# Antibody recognition of the phosphocarrier protein HPr

Target, bacterial phosphocarrier protein HPr: MVSRIIEITNKSGLHVRPAARLSKAAEHCSSKVEIVYEGTVINAKSLLNIVSKAIAKGTEVELRCTGTNEEEDLEYMAEAFQNLE

Starting antibody Fv, with heavy (HC) and light (LC) chains each numbered sequentially: VH: DVQLQESGPSLVKPSQTLSLTCSVTGDSLSDFIWSWIRKFPGNRLEYMGYVFTDENIDYNPSLKSRISITRDTSKNQYYLDLNSVTTEDTATYYCANNLFQYWGQGTLVTVSA VL: DIVLTQSPATLSVTPGNSVSLSCRASQSADDFLHWYQQKSHESPRLLIKYVDELASGIPSRFRGRGRGTRFRLSINSVETEDFGMYFCQQLYDDLITFGGGTKLEIK

Modelled complex:
């Protein structure tokens, strides 16, 4: 398992459209992809799981990847977070 | 607030396609994901799938080979097509928003010869 | 798939008394568990979201608790309008599932 702290910088936070982009990116990963927010573990492959917590701009979350390709998947997902609008 | 209304036939013959419409009034950004759920005669609830965009659709794996969920945003309508129905598809069908806060009234569909 | 098992199947109660309903998950749903009420001839109504957050317009006599695999819904001082079916639902897994329900009926 590898992880990284990510600050949510896009204007709208993790509402439906950014969440849809993240869940699609996570589906491309072979790793288990989780977003940890305030002690809650969010399944990043689930659009509904991501939107459920209404995570706002300026929030820090922990991005976790677990699996054979966890280091590559962590970088891929971290880039996906940076490219959110 | 959002209001949802299911419509379609109440009786469908086996092997035909069950087709239902969900009409939506009201509006909010959180209501862009629309789900279908059905309740069988024994009170068992089953999630069927959702649509967000044409590229973001999810189906219950048990239904994946015969279900289609589509939308017409110009009419604020969302559609369910279930192919090759059997009597086991007899249920009350509901549409709901993305976090299941708002549900339609439900429509009973009976599959019978 | 996460299977949700609700117990008891039926619970008889005199109005004014308190009850507790159980929902058990076959694997962790973390805090992604909701409770719904469904009265005869009505649609399901969201009561509690994320284990313990009351939905809009729901009276404070409803309370949820739990995390992971074990969840409970409590109703303090049951009122006559509370009789009906109660369902738990998880949305942690890719496949959303519901419990089999608990019927709350007048004793």
């Amino acid at each position: 398992m590898v992880s990284r702290i990510i600050e949510i910088t896009n204007k709208s936070g993790l509402h439906v459209r950014p969440a849809a982009r993240l869940s699609k990116a996570a589906e491309h990963c072979s790793s288990k992809v989780e977003i940890v927010y305030e002690g809650t573990v969010i399944n990043a492959k689930s659009l509904l799981n991501i939107v459920s917590k209404a995570i706002a701009k300026g929030t820090e979350v922990e991005l976790r990847c677990t699996g054979t390709n966890e280091e590559e998947d962590l970088e891929y997902m971290a880039e996906a977070f940076q490219n959110l609008e | 607030d959002v209001q949802l209304q299911e419509s379609g036939p109440s009786l469908v013959k086996p092997s035909q396609t069950l087709s239902l419409t969900c009409s939506v009034t009201g509006d909010s950004l959180s209501d862009f994901i629309w789900s279908w759920i059905r309740k069988f005669p024994g009170n068992r609830l089953e999630y069927m799938g959702y649509v967000f965009t044409d590229e973001n659709i999810d189906y219950n794996p048990s239904l994946k080979s015969r279900i289609s969920i589509t939308r017409d945003t110009s009419k604020n309508q969302y559609y369910l097509d279930l192919n090759s129905v059997t009597t086991e598809d007899t249920a009350t069908y509901y549409c709901a928003n993305n976090l299941f806060q708002y549900w339609g009234q439900g429509t009973l569909v009976t599959v019978s010869a | 798939d996460i299977v949700l098992t609700q117990s008891p199947a039926t619970l008889s109660v005199t109005p004014g008394n308190s009850v507790s309903l159980s929902c058990r998950a076959s694997q962790s749903a973390d805090d992604f568990l909701h409770w719904y009420q469904q009265k005869s001839h009505e649609s399901p109504r969201l009561l509690i979201k994320y284990v313990d957050e009351l939905a809009s317009g729901i009276p404070s006599r409803f309370r949820g608790r739990g995390r992971g695999t074990r969840f409970r819904l409590s109703i303090n001082s049951v009122e006559t309008e509370d009789f009906g079916m109660y369902f738990c639902q998880q949305l942690y897994d890719d496949l959303i599932t519901f419990g089999g329900g608990t019927k709350l009926e007048i004793k």

Nothing was measured in a laboratory: a prediction model supplied both the structures and the verdict on each edit.

## CDR-L1 and CDR-H2

LC F32E was predicted to destabilize the complex. The CDR-L1 phenylalanine had rested against HPr T40, I42, N49, S52 and K53, and with glutamate the model found no reliable binding arrangement. A carboxylate probably could not replace the ring's broad nonpolar surface, even with a lysine nearby.

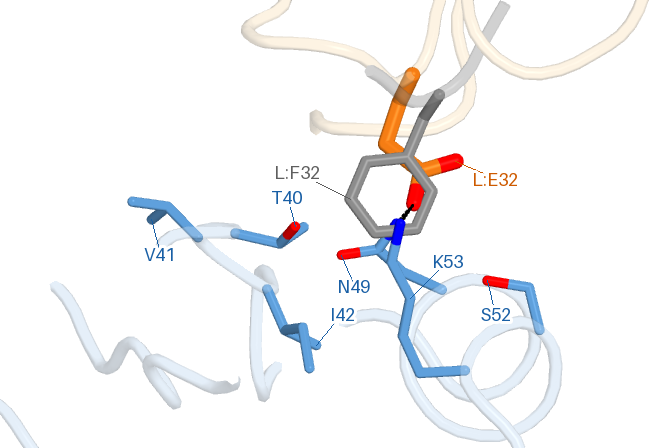
LC F32E with HPr T40, I42, N49, S52 and K53, showing the old side chain in gray, the new in orange and the target's residues in blue. Only one of the repeated predictions is pictured each time, with dashes for its possible hydrogen bonds; some don't hold up in repeat predictions, and the text doesn't count them.

With HC N56Y + LC I96V, predicted affinity rose. In CDR-H2, asparagine had only grazed the helical HPr residues A20 and K24, whereas tyrosine lay against both. LC 96 remained at the fringe of HPr L48. A ring covering alanine's methyl and lysine's aliphatic stem was the likelier source of the gain, though neither edit was tried alone. This variant became the baseline.

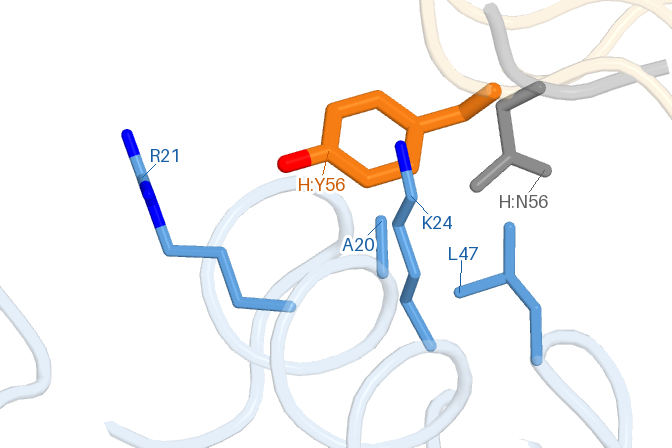
HC N56Y with HPr A20, R21, K24 and L47.

## CDR-L3 and the heavy-chain loops

LC Y92R was predicted to impair binding. The CDR-L3 tyrosine had covered HPr I42 and N43, both in a strand, and made a backbone hydrogen bond to N43. Arginine bonded to HPr N49 instead. Elsewhere, HC Y50 gained contact with HPr L48, but the salt bridge from HC D31 to HPr R17 and a bond from LC R67 to the HPr G39 backbone disappeared. The new bond apparently did not make up for leaving the strand.

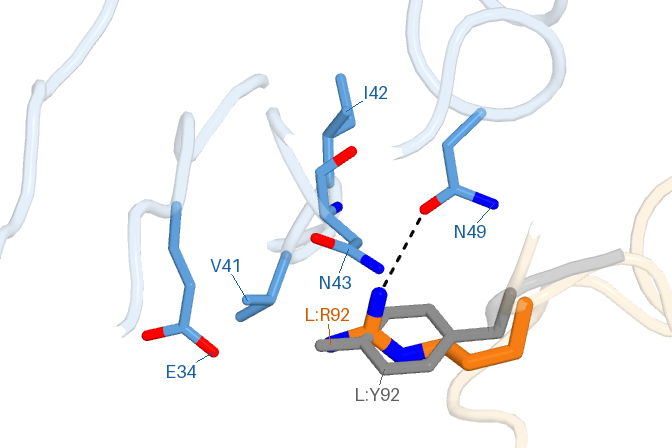
LC Y92R with HPr I42, N43 and N49.

HC D31Q + HC T53A + LC Y92I was less likely to bind, by the model. Glutamine gave up aspartate's contact with HPr H15 and salt bridge to R17, while HC 53 remained peripheral. Isoleucine, like arginine before it, left HPr I42 and N43 for a bond to N49, suggesting that hydrophobicity alone could not replace the tyrosine. The edits' separate effects were unresolved.

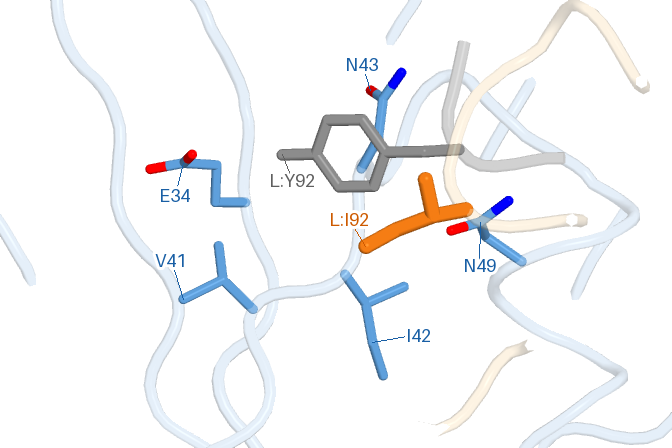
LC Y92I with HPr I42, N43 and N49.

Predicted binding was weaker for HC Y50L + HC F52L + LC D30Y. HC 50 shifted from HPr L47 to L48. At HC 52, leucine kept HPr V16 and reached L47 but lost the ring's contacts with R17 and A20. Although the new LC tyrosine met HPr V41, the smaller CDR-H2 side chains may have covered the helix less well.

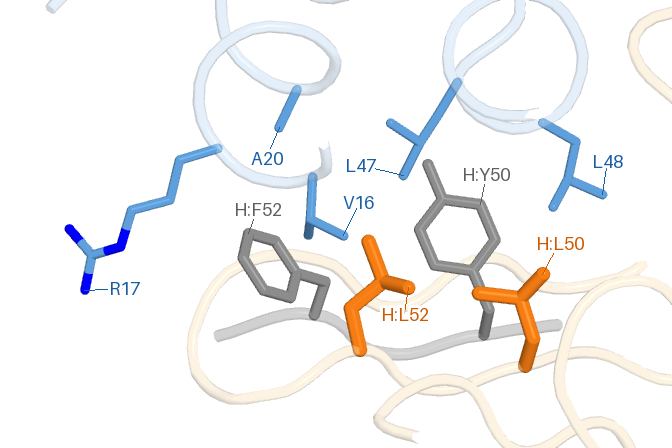
HC Y50L + HC F52L with HPr V16, R17, A20, L47 and L48.

## The light chain at HPr V41 to K53

LC D30S + LC Y50Q + LC L91I was predicted to stabilize the complex greatly. Serine hydrogen-bonded to the HPr V41 backbone, where the baseline's aspartate had made only glancing contact. In CDR-L2, glutamine preserved tyrosine's bond to the HPr S52 backbone and both bonded to and lay against K53. Isoleucine retained leucine's packing on HPr L48 and backbone bond to N49.

Better-placed neutral hydrogen-bonding groups plausibly explained the gain, which came despite losing the salt bridge between HC D31 and HPr R17. All three edits entered the baseline, with no way to divide the credit.

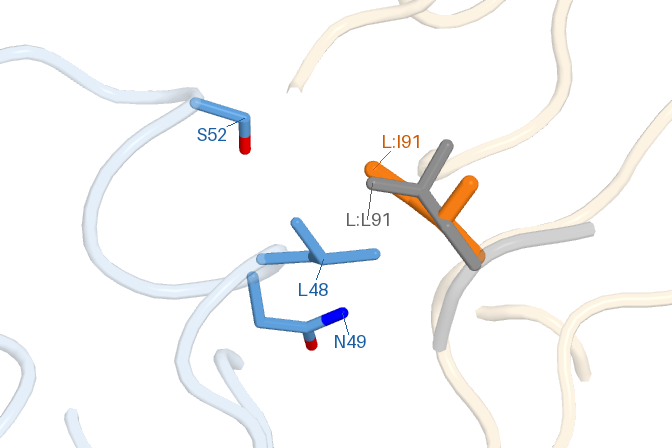
LC L91I with HPr L48, N49 and S52.

Predicted affinity fell sharply with LC D31G + LC F32L + LC D93E. Glycine removed a hydrogen bond to HPr T40 and a salt bridge to K53. Leucine still reached HPr N49 and K53, but no longer T40 or I42. Glutamate gained a backbone bond to HPr S46, yet LC S30, I91 and Y92 all lost their bonds to the target. Shrinking two adjacent CDR-L1 residues may have unseated the light chain.

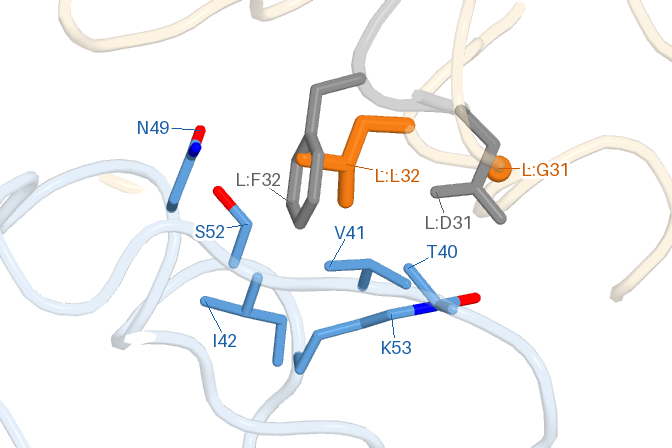
LC D31G + LC F32L with HPr T40, I42, N49 and K53.

## The helical face and the T40 strand

HC F52V + HC Y56L was predicted to weaken binding. The two rings had spanned HPr V16, R17, A20 and K24; their replacements reached only V16 and A20. HC R71 also came close to the like-charged HPr R17. Reduced coverage and repulsion could both have contributed.

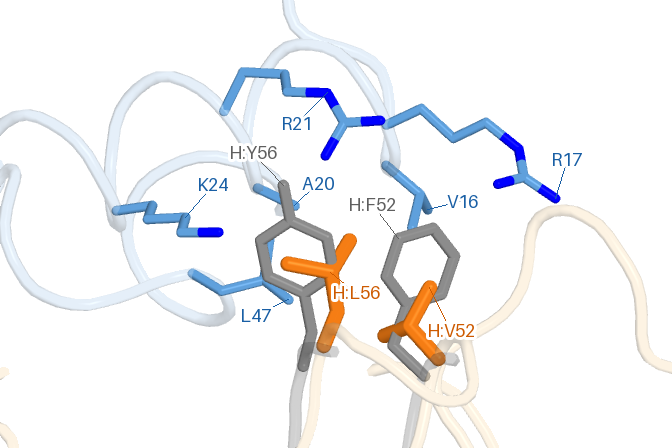
HC F52V + HC Y56L with HPr V16, R17, A20 and K24.

HC T53Q + LC F32Q lowered predicted affinity. Each glutamine made a new hydrogen bond, the HC one to HPr R17 and the LC one to S52. However, LC 32 kept only HPr N49 among its packing partners, losing T40, I42 and K53. The added bonds seemed a poor exchange for the ring.

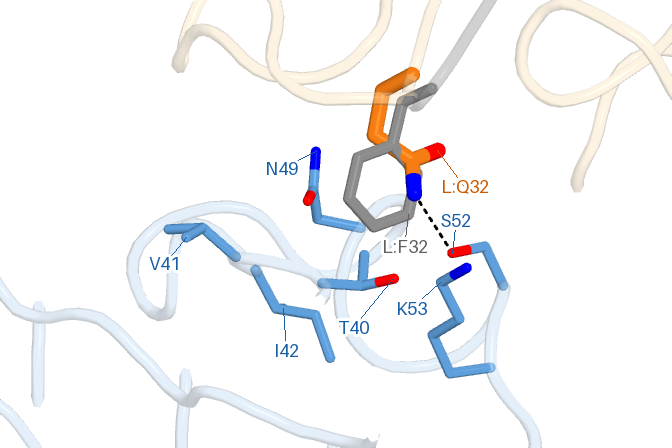
LC F32Q with HPr T40, I42, N49, S52 and K53.

The model rated HC I33F + HC T53S + LC Q50P less likely to bind. In CDR-H1, isoleucine had contacted HPr V16, L47 and L48, but the bulkier phenylalanine missed L47. Serine lost threonine's faint contact with HPr R17. Proline, which has no hydrogen-bond donor, forfeited both bonds to HPr S52 and K53. Either the altered packing or these missing bonds could have accounted for the decline.

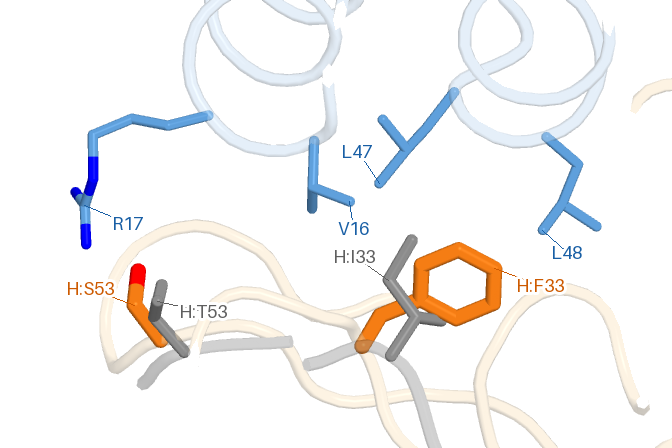
HC I33F + HC T53S with HPr V16, R17, L47 and L48.

## The rim at HPr N43

LC D93T left predicted binding essentially unchanged and was not retained. Both side chains merely brushed HPr N43, and the neighboring LC D94 lost its hydrogen bond to that residue. Neither this bond nor the charge at LC 93 appeared essential.

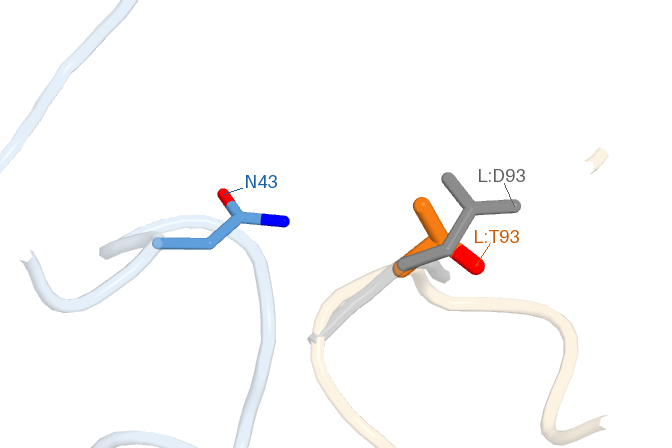
LC D93T with HPr N43.

## CDR-H2, CDR-H3 and CDR-L1

HC T53V + HC Y56Q + HC F100S was predicted to impair binding severely. Valine stayed at the edge of HPr R17, and glutamine only skimmed A20 and K24, which tyrosine had covered. In CDR-H3, serine lost phenylalanine's contact with HPr L48. Removing two rings from nonpolar surfaces probably drove the decline.

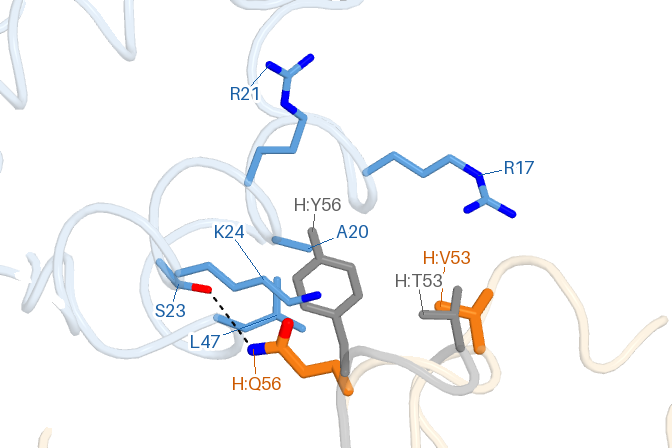
HC T53V + HC Y56Q with HPr R17, A20, S23 and K24.

Predicted binding was also much weaker with HC Y56R + LC F32L. Arginine traded packing on HPr A20 and K24 for a hydrogen bond to S23. Leucine again missed HPr T40 and I42, and LC Y92 again lost its bond to N43, suggesting that the LC F32 ring helped hold CDR-L3 against the strand. The salt bridge from HC D31 to HPr R17 returned without rescuing the variant.

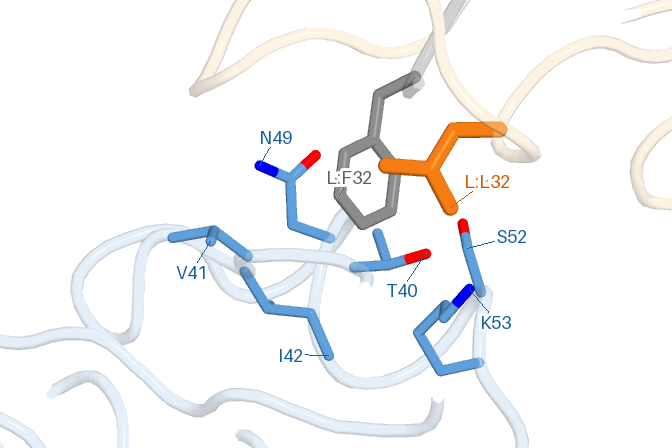
LC F32L with HPr T40, I42, N49 and K53.

HC N98G was predicted to improve binding and joined the baseline. This CDR-H3 asparagine had made marginal contact with HPr L48 and V51, and glycine only brushed L48. The contacts did not explain the gain; glycine may have let the loop settle more comfortably.

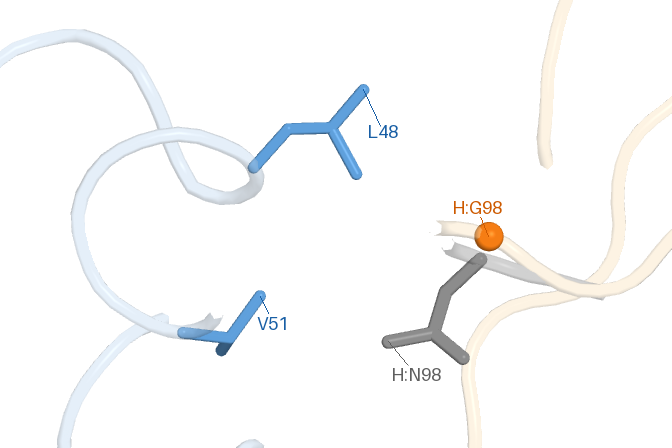
HC N98G with HPr L48 and V51.

HC F52Y made little difference to predicted affinity and was not kept. Tyrosine covered HPr V16, R17 and A20 just as phenylalanine had, suggesting that the ring mattered and the hydroxyl added little.

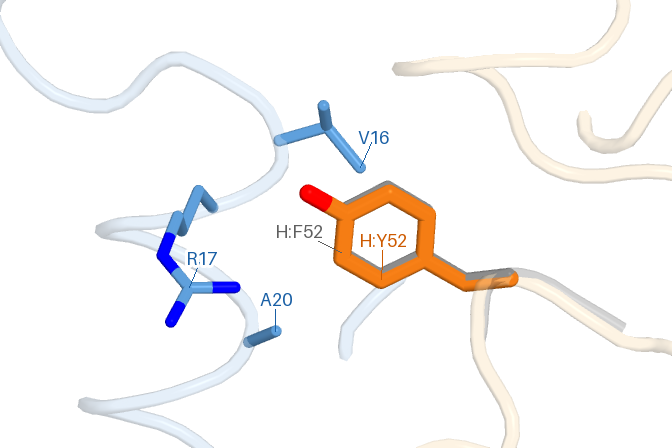
HC F52Y with HPr V16, R17 and A20.

## The whole interface

The best design carried HC N56Y + HC N98G + LC D30S + LC Y50Q + LC L91I + LC I96V. Its interface was modelled with confidence, and its predicted binding was far stronger than the starting antibody's.

Final sequence: VH: DVQLQESGPSLVKPSQTLSLTCSVTGDSLSDFIWSWIRKFPGNRLEYMGYVFTDEYIDYNPSLKSRISITRDTSKNQYYLDLNSVTTEDTATYYCANGLFQYWGQGTLVTVSA VL: DIVLTQSPATLSVTPGNSVSLSCRASQSASDFLHWYQQKSHESPRLLIKQVDELASGIPSRFRGRGRGTRFRLSINSVETEDFGMYFCQQIYDDLVTFGGGTKLEIK

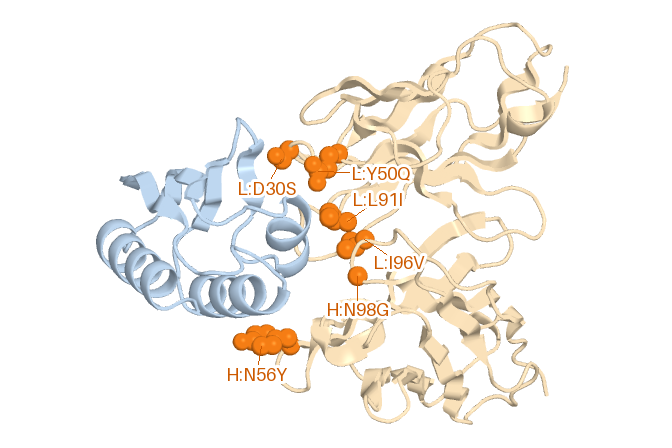
The final complex, with HPr in pale blue, the antibody in pale orange and the side chains that differ from the start as orange spheres.

The predictions favored nonpolar cover for HPr V16, L47, L48 and V51, supplied by HC I33, Y50, L99 and F100 and LC I91, with glycine at HC 98. They favored aromatic rings at HC 52 and 56 along the helix from HPr V16 to K24, at LC 32 over HPr T40 and I42, and at LC 92 against HPr N43. Around these, the preferred design placed hydrogen-bonding side chains: LC S30 at the HPr V41 backbone, LC D31 at HPr T40, and LC Q50 at HPr S52 and K53.

Variants that replaced the rings at HC 52, HC 56, LC 32 or LC 92 with aliphatic, polar or charged residues consistently fared worse in the model, even when they gained hydrogen bonds. Variants with glycine at LC 31 or proline at LC 50 were also disfavored, although, like many of the ring replacements, these edits were tested only in combination.